The target is a bacterial NlpC/P60 domain-containing protein.

Target sequence: MKIKLDDLIGLPFIDGGRDPAVGFDCWGLSSEVFRRYGIELPDYKISCEDASRISNQIDAQKPYWQKCEGEIPVPALVVIRFAVYCDHTGVYIGQGRFIHTRKEVGVNIDRMDHPAWAKRIEGFYVPGVTRQ

Starting antibody Fv, numbered sequentially along each chain: VH: QVQLVQSGAEVKKPGASVKVSCKASGYTFTRYNINWMRQAPGQGLEWMGWINPSPRLLKYADKFQGRVTFTLDTSISTAYMELSRLRSDDTAVYYCARQPKETLSLDYWGQGTLVTVSS VL: DVVMTQSPLSLPVTLGQPASISCRSSQSLFFPLFGTLLHWYLQKPGQSPQLLIYKVSNRFSGVPDRFSGSGSGTDFTLKISRVEAEDVGVYYCMQSYSTQDTFGQGTKLEIK

All structures and binding effects are computed predictions, not experimental measurements.

## Design 1

Heavy S54Y is predicted to weaken binding relative to the start, which remains the working design. The CDR-H2 serine hydrogen-bonds to target K67, whereas the tyrosine variant cannot be placed reliably on the target. The ring may be too large for this polar site.

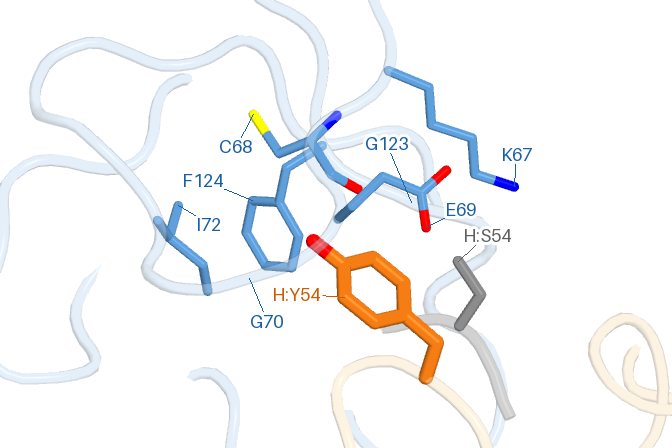
Heavy S54Y is shown near target K67, E69 and F124, with the old side chain gray, the new one orange and target residues blue. Here and below, any dashes link polar atoms that lie close in one sampled model; the text goes by what most predictions agree on, which may be fewer bonds.

## Design 2

Heavy N33Q + heavy K101Q is computed to be strongly unfavorable. Heavy N33, in CDR-H1, hydrogen-bonds to the target K119 backbone. Heavy K101, in CDR-H3, lies against target R81, R120 and I121 and hydrogen-bonds to the I121 backbone. The variant yields no dependable complex. Glutamine may have the wrong reach for these bonds, but the swaps cannot be judged separately.

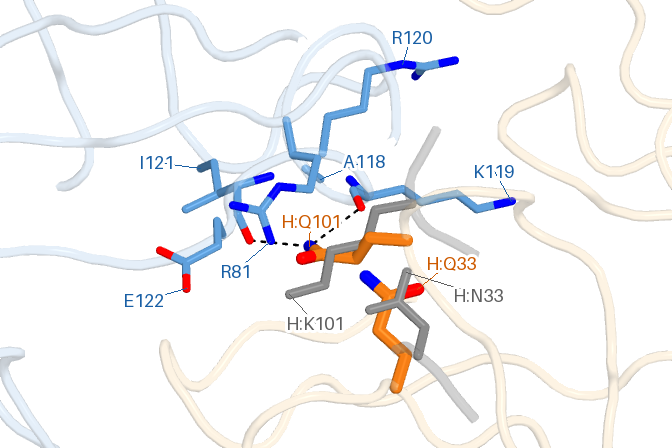
Heavy N33Q + heavy K101Q appears with target R81, K119, R120 and I121.

## Design 3

Heavy L57M is predicted to boost binding and enters the working design. In CDR-H2, leucine contacts target M112 and A118, while methionine meets A118 and I121. Its flexible chain may fit this nonpolar patch better. Heavy P55 also gains contact with target G123, and light L33 with target F82, although heavy N52 loses its hydrogen bond to the target A118 backbone.

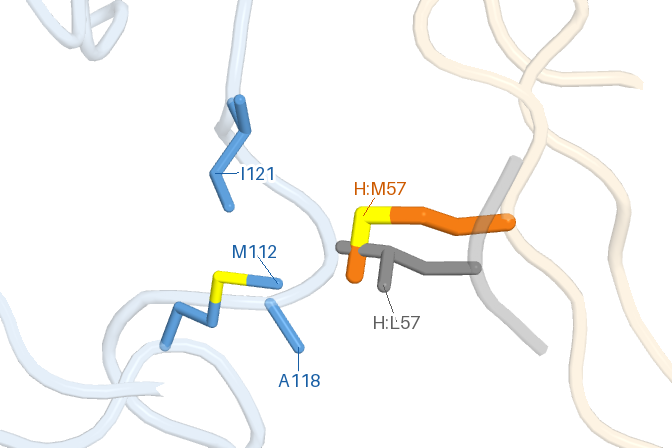
Heavy L57M is shown beside target M112, A118 and I121.

## Design 4

With heavy N52Y + light S96W, predicted binding is sharply reduced. Heavy N52 (CDR-H2) hydrogen-bonds to the target I121 backbone, and the backbone of light S96 (CDR-L3) bonds to target K119. Large rings could crowd these close approaches, although the variant's placement is too uncertain to show this.

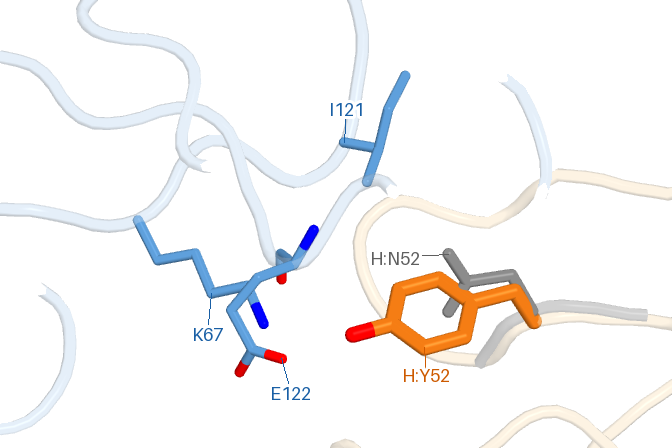
Heavy N52Y is overlaid on the earlier pose near target K67, I121 and E122.

## Design 5

Heavy N33D + light S98E is expected to hurt binding severely. Both original residues hydrogen-bond with target K119, light S98 through its CDR-L3 backbone, and no reliable arrangement emerges after the swaps. Acids might seem suited to a lysine, but heavy N33 binds its backbone, and aspartate lacks asparagine's side-chain hydrogen-bond donor. That may explain part of the loss.

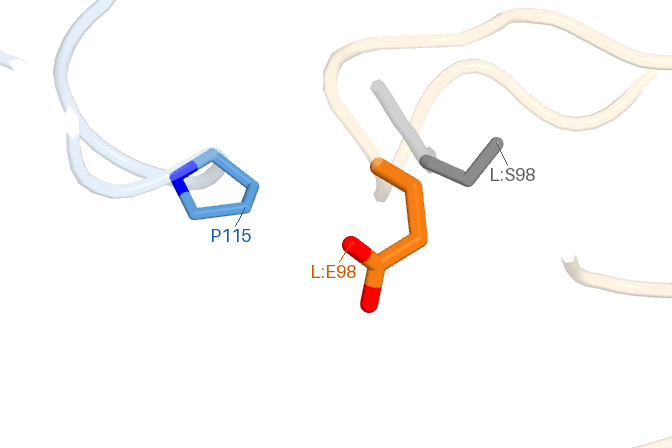
Light S98E is drawn with target P115.

## Design 6

Heavy S54N is predicted to diminish binding. In the working design, serine hydrogen-bonds to target K67 and E69, whereas asparagine only grazes these residues and E122. Together with the tyrosine result, this suggests that the site needs a short side chain and that polarity alone is insufficient.

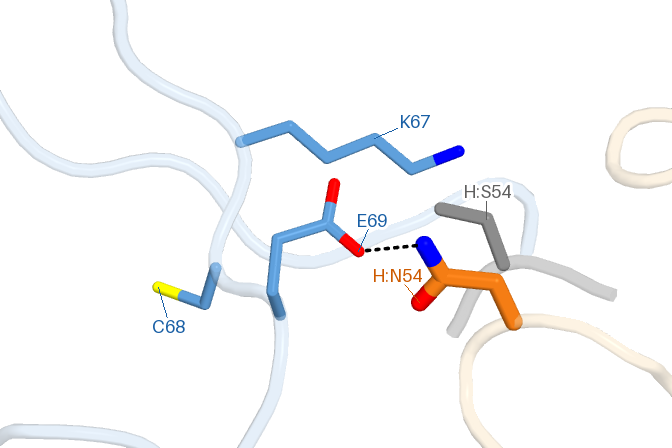
Heavy S54N appears beside target K67, C68 and E69.

## Design 7

For heavy P53V + light L33T, predicted binding is improved, and both swaps carry forward. Neither proline nor valine at heavy position 53 (CDR-H2) contacts the target consistently. In CDR-L1, leucine rests against target F82 and R102, while threonine keeps the F82 contact and hydrogen-bonds to R102. Heavy N52 also regains its bond to the target A118 backbone. The benefit could come from the new hydroxyl, a relaxed CDR-H2 loop, or both.

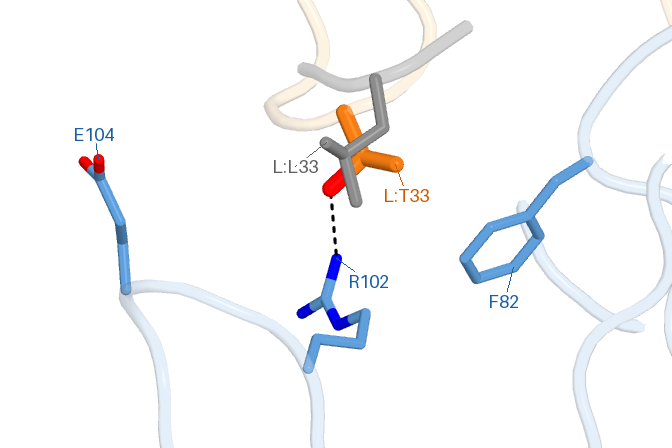
Light L33T is shown with target F82, R102 and E104.

## Design 8

Heavy W50T + light D101W is predicted to weaken binding greatly. Heavy W50 (CDR-H2) covers target A118 and K119, and light D101 (CDR-L3) forms a salt bridge with the same lysine. The new contacts cannot be assigned with confidence, but losing both an aromatic surface and a countercharge probably leaves target K119 poorly accommodated.

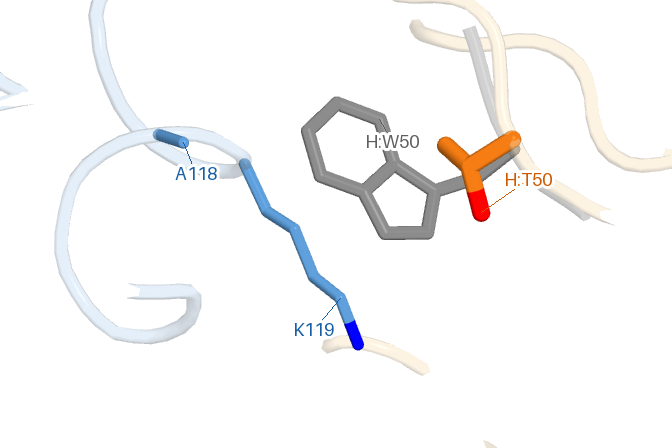
Heavy W50T is overlaid on the earlier pose beside target A118 and K119.

## Design 9

Heavy K101W + light T33E is computed to be highly unfavorable. Tryptophan stays against target R81 and R120 and reaches E122, but lacks lysine's hydrogen bond to the I121 backbone. Glutamate forms a salt bridge with target R102 and exchanges contact with F82 for W117. Heavy N52 also loses its bond to target A118. The lost bonds to the target backbone may outweigh the new charge pair, though neither swap is tested alone.

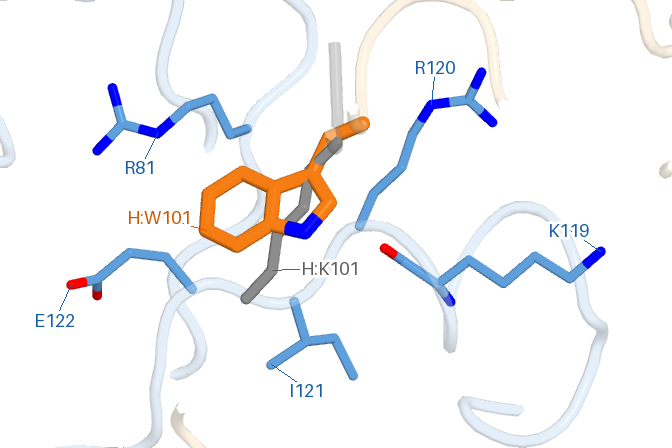
Heavy K101W appears among target R81, R120, I121 and E122.

## Design 10

Heavy L104W is expected to hurt binding substantially. The CDR-H3 leucine sits against target K119 and R120, and tryptophan keeps these contacts while adding A116. The contacts do not explain the loss, although strain from fitting the larger ring is possible.

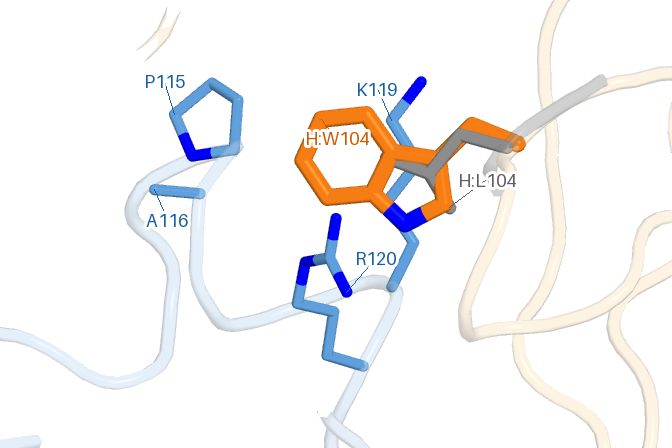
Heavy L104W is drawn near target A116, K119 and R120.

## Design 11

With heavy W50Q + heavy K101F, predicted binding is greatly reduced. The swaps remove the ring lying against target A118 and K119 and the amine bonded to the target I121 backbone. No trustworthy complex results. The outcome agrees with earlier losses involving these positions, all likewise from paired swaps.

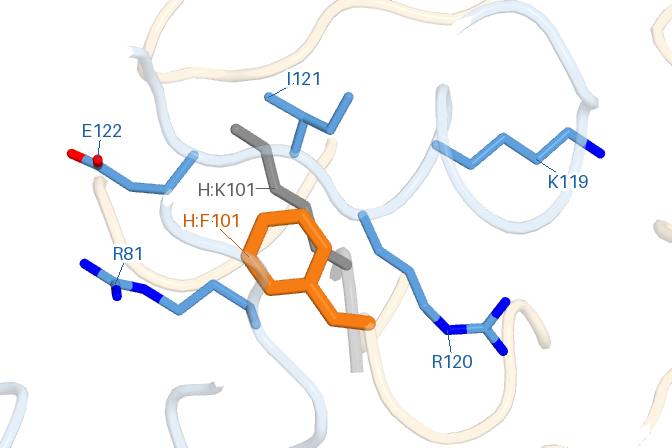
Heavy K101F is shown with target R81, R120, I121 and E122.

## Design 12

Light F34Y + light D101Y is predicted to diminish binding markedly. Light F34 (CDR-L1) nestles among target F82, W117 and R120, while light D101 pairs with target K119. How the variant sits is unresolved. Losing the salt bridge may be costly, and an added hydroxyl may also fit poorly in the aromatic patch.

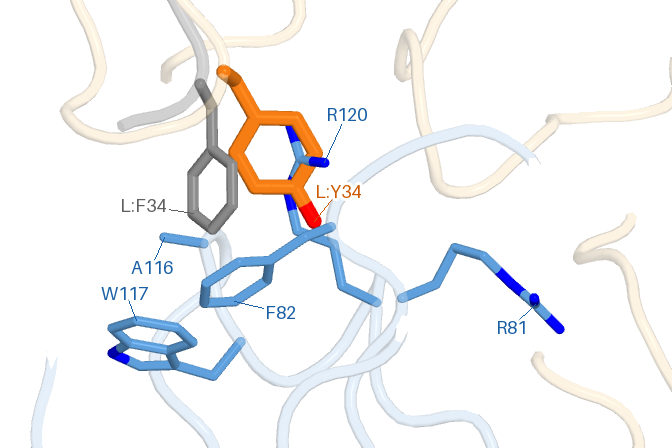
Light F34Y is overlaid on the earlier pose among target F82, W117 and R120.

## Design 13

Light D101S is computed to be unfavorable. The salt bridge to target K119 disappears, and serine makes no lasting target contact. The binder shifts, so that heavy W50 gains contact with target D113 and H114 while heavy N33 loses its bond to the target K119 backbone. This single swap suggests that the aspartate helps hold the binder in register.

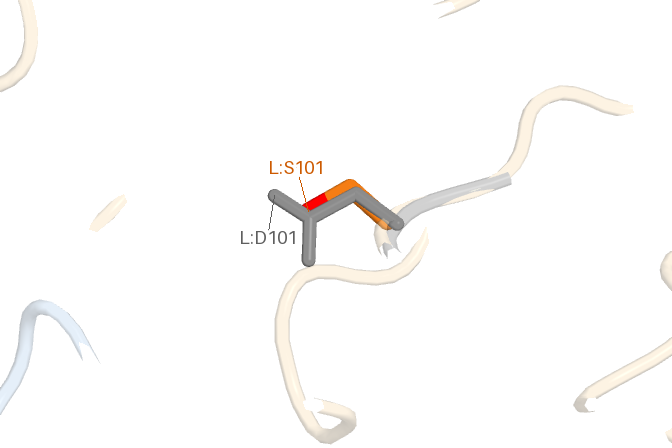
Light D101S is shown with the old binder overlaid on the new pose and no target residue near enough to draw.

## Design 14

Heavy P55T + light S98G is predicted to strengthen binding, and both swaps join the working design. In CDR-H2, proline contacts target I121 and F124, while threonine retains only I121. Serine and glycine at light position 98 both just brush target P115 and K119. Heavy S54 now hydrogen-bonds to the target E122 backbone and uses its own backbone to bind target K67, and heavy E102 reaches target F82. Added loop flexibility may let these residues settle better, but neither swap can take sole credit.

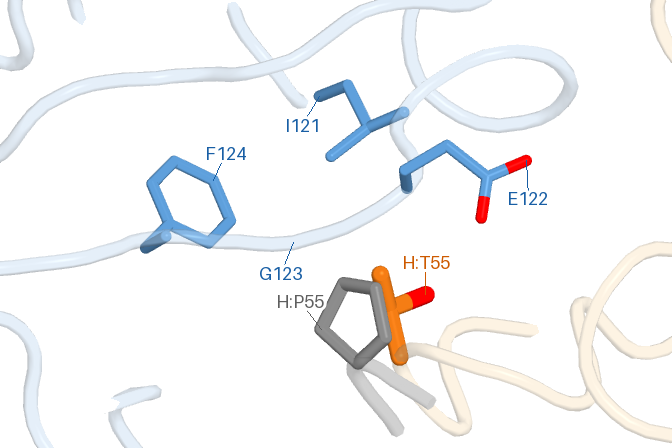
Heavy P55T appears beside target I121, E122, G123 and F124.

## Design 15

Light T99M leaves predicted binding essentially unchanged and is not retained. The CDR-L3 threonine only skims target P115, whereas methionine rests against it. Heavy E102 meanwhile loses contact with target F82, which may offset any benefit.

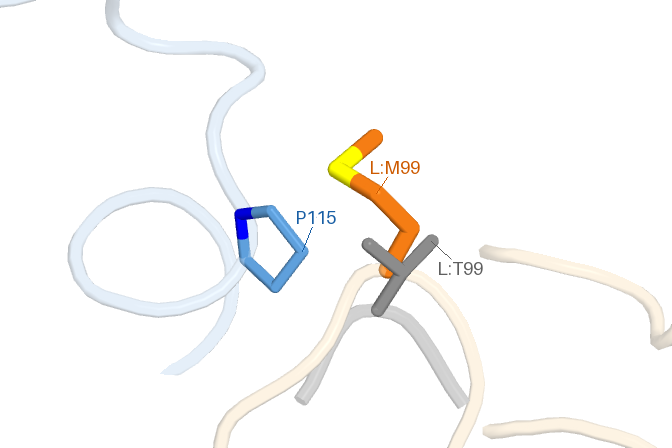
Light T99M is drawn next to target P115.

## Final design and target preferences

Design 14 is the best overall, carrying heavy P53V + heavy P55T + heavy L57M + light L33T + light S98G. Its predicted binding is much improved over the start, with moderate confidence in the modelled interface.

Final sequence: VH: QVQLVQSGAEVKKPGASVKVSCKASGYTFTRYNINWMRQAPGQGLEWMGWINVSTRMLKYADKFQGRVTFTLDTSISTAYMELSRLRSDDTAVYYCARQPKETLSLDYWGQGTLVTVSS VL: DVVMTQSPLSLPVTLGQPASISCRSSQSLFFPTFGTLLHWYLQKPGQSPQLLIYKVSNRFSGVPDRFSGSGSGTDFTLKISRVEAEDVGVYYCMQSYGTQDTFGQGTKLEIK

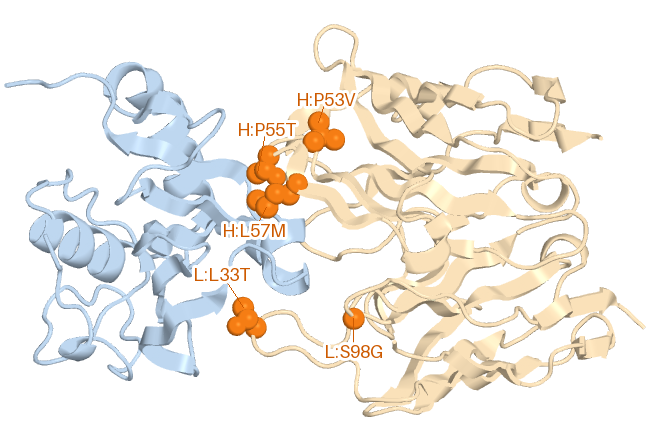
The whole final complex shows the target in pale blue, the binder in pale orange and side chains that differ from the start as orange spheres.

The predictions favor a binder that grips both the backbone and side chains of target A118 through E122. Asparagines at heavy 33 and 52 and a small serine at heavy 54 hydrogen-bond to that backbone. Heavy K101 does too, and also forms a salt bridge with target E122. Target K119 is best served by the acidic light D101, with aromatic heavy W50, aliphatic heavy L104 and the light S96 backbone around it.

Beside this core, the predictions favor flexible heavy M57 against target M112 and A118, aromatic light F34 against target F82 and W117, a hydroxyl at light 33 for target R102, and acidic heavy E102 opposite target R81. Single swaps support heavy S54, M57 and L104 and light D101, while the other preferences rest on paired swaps or modelled contacts alone.

The changes to avoid are enlarging heavy 54 or 104, removing the charge at light 101, and replacing side chains that bond to the target backbone. An added contact or salt bridge does not by itself ensure better predicted binding.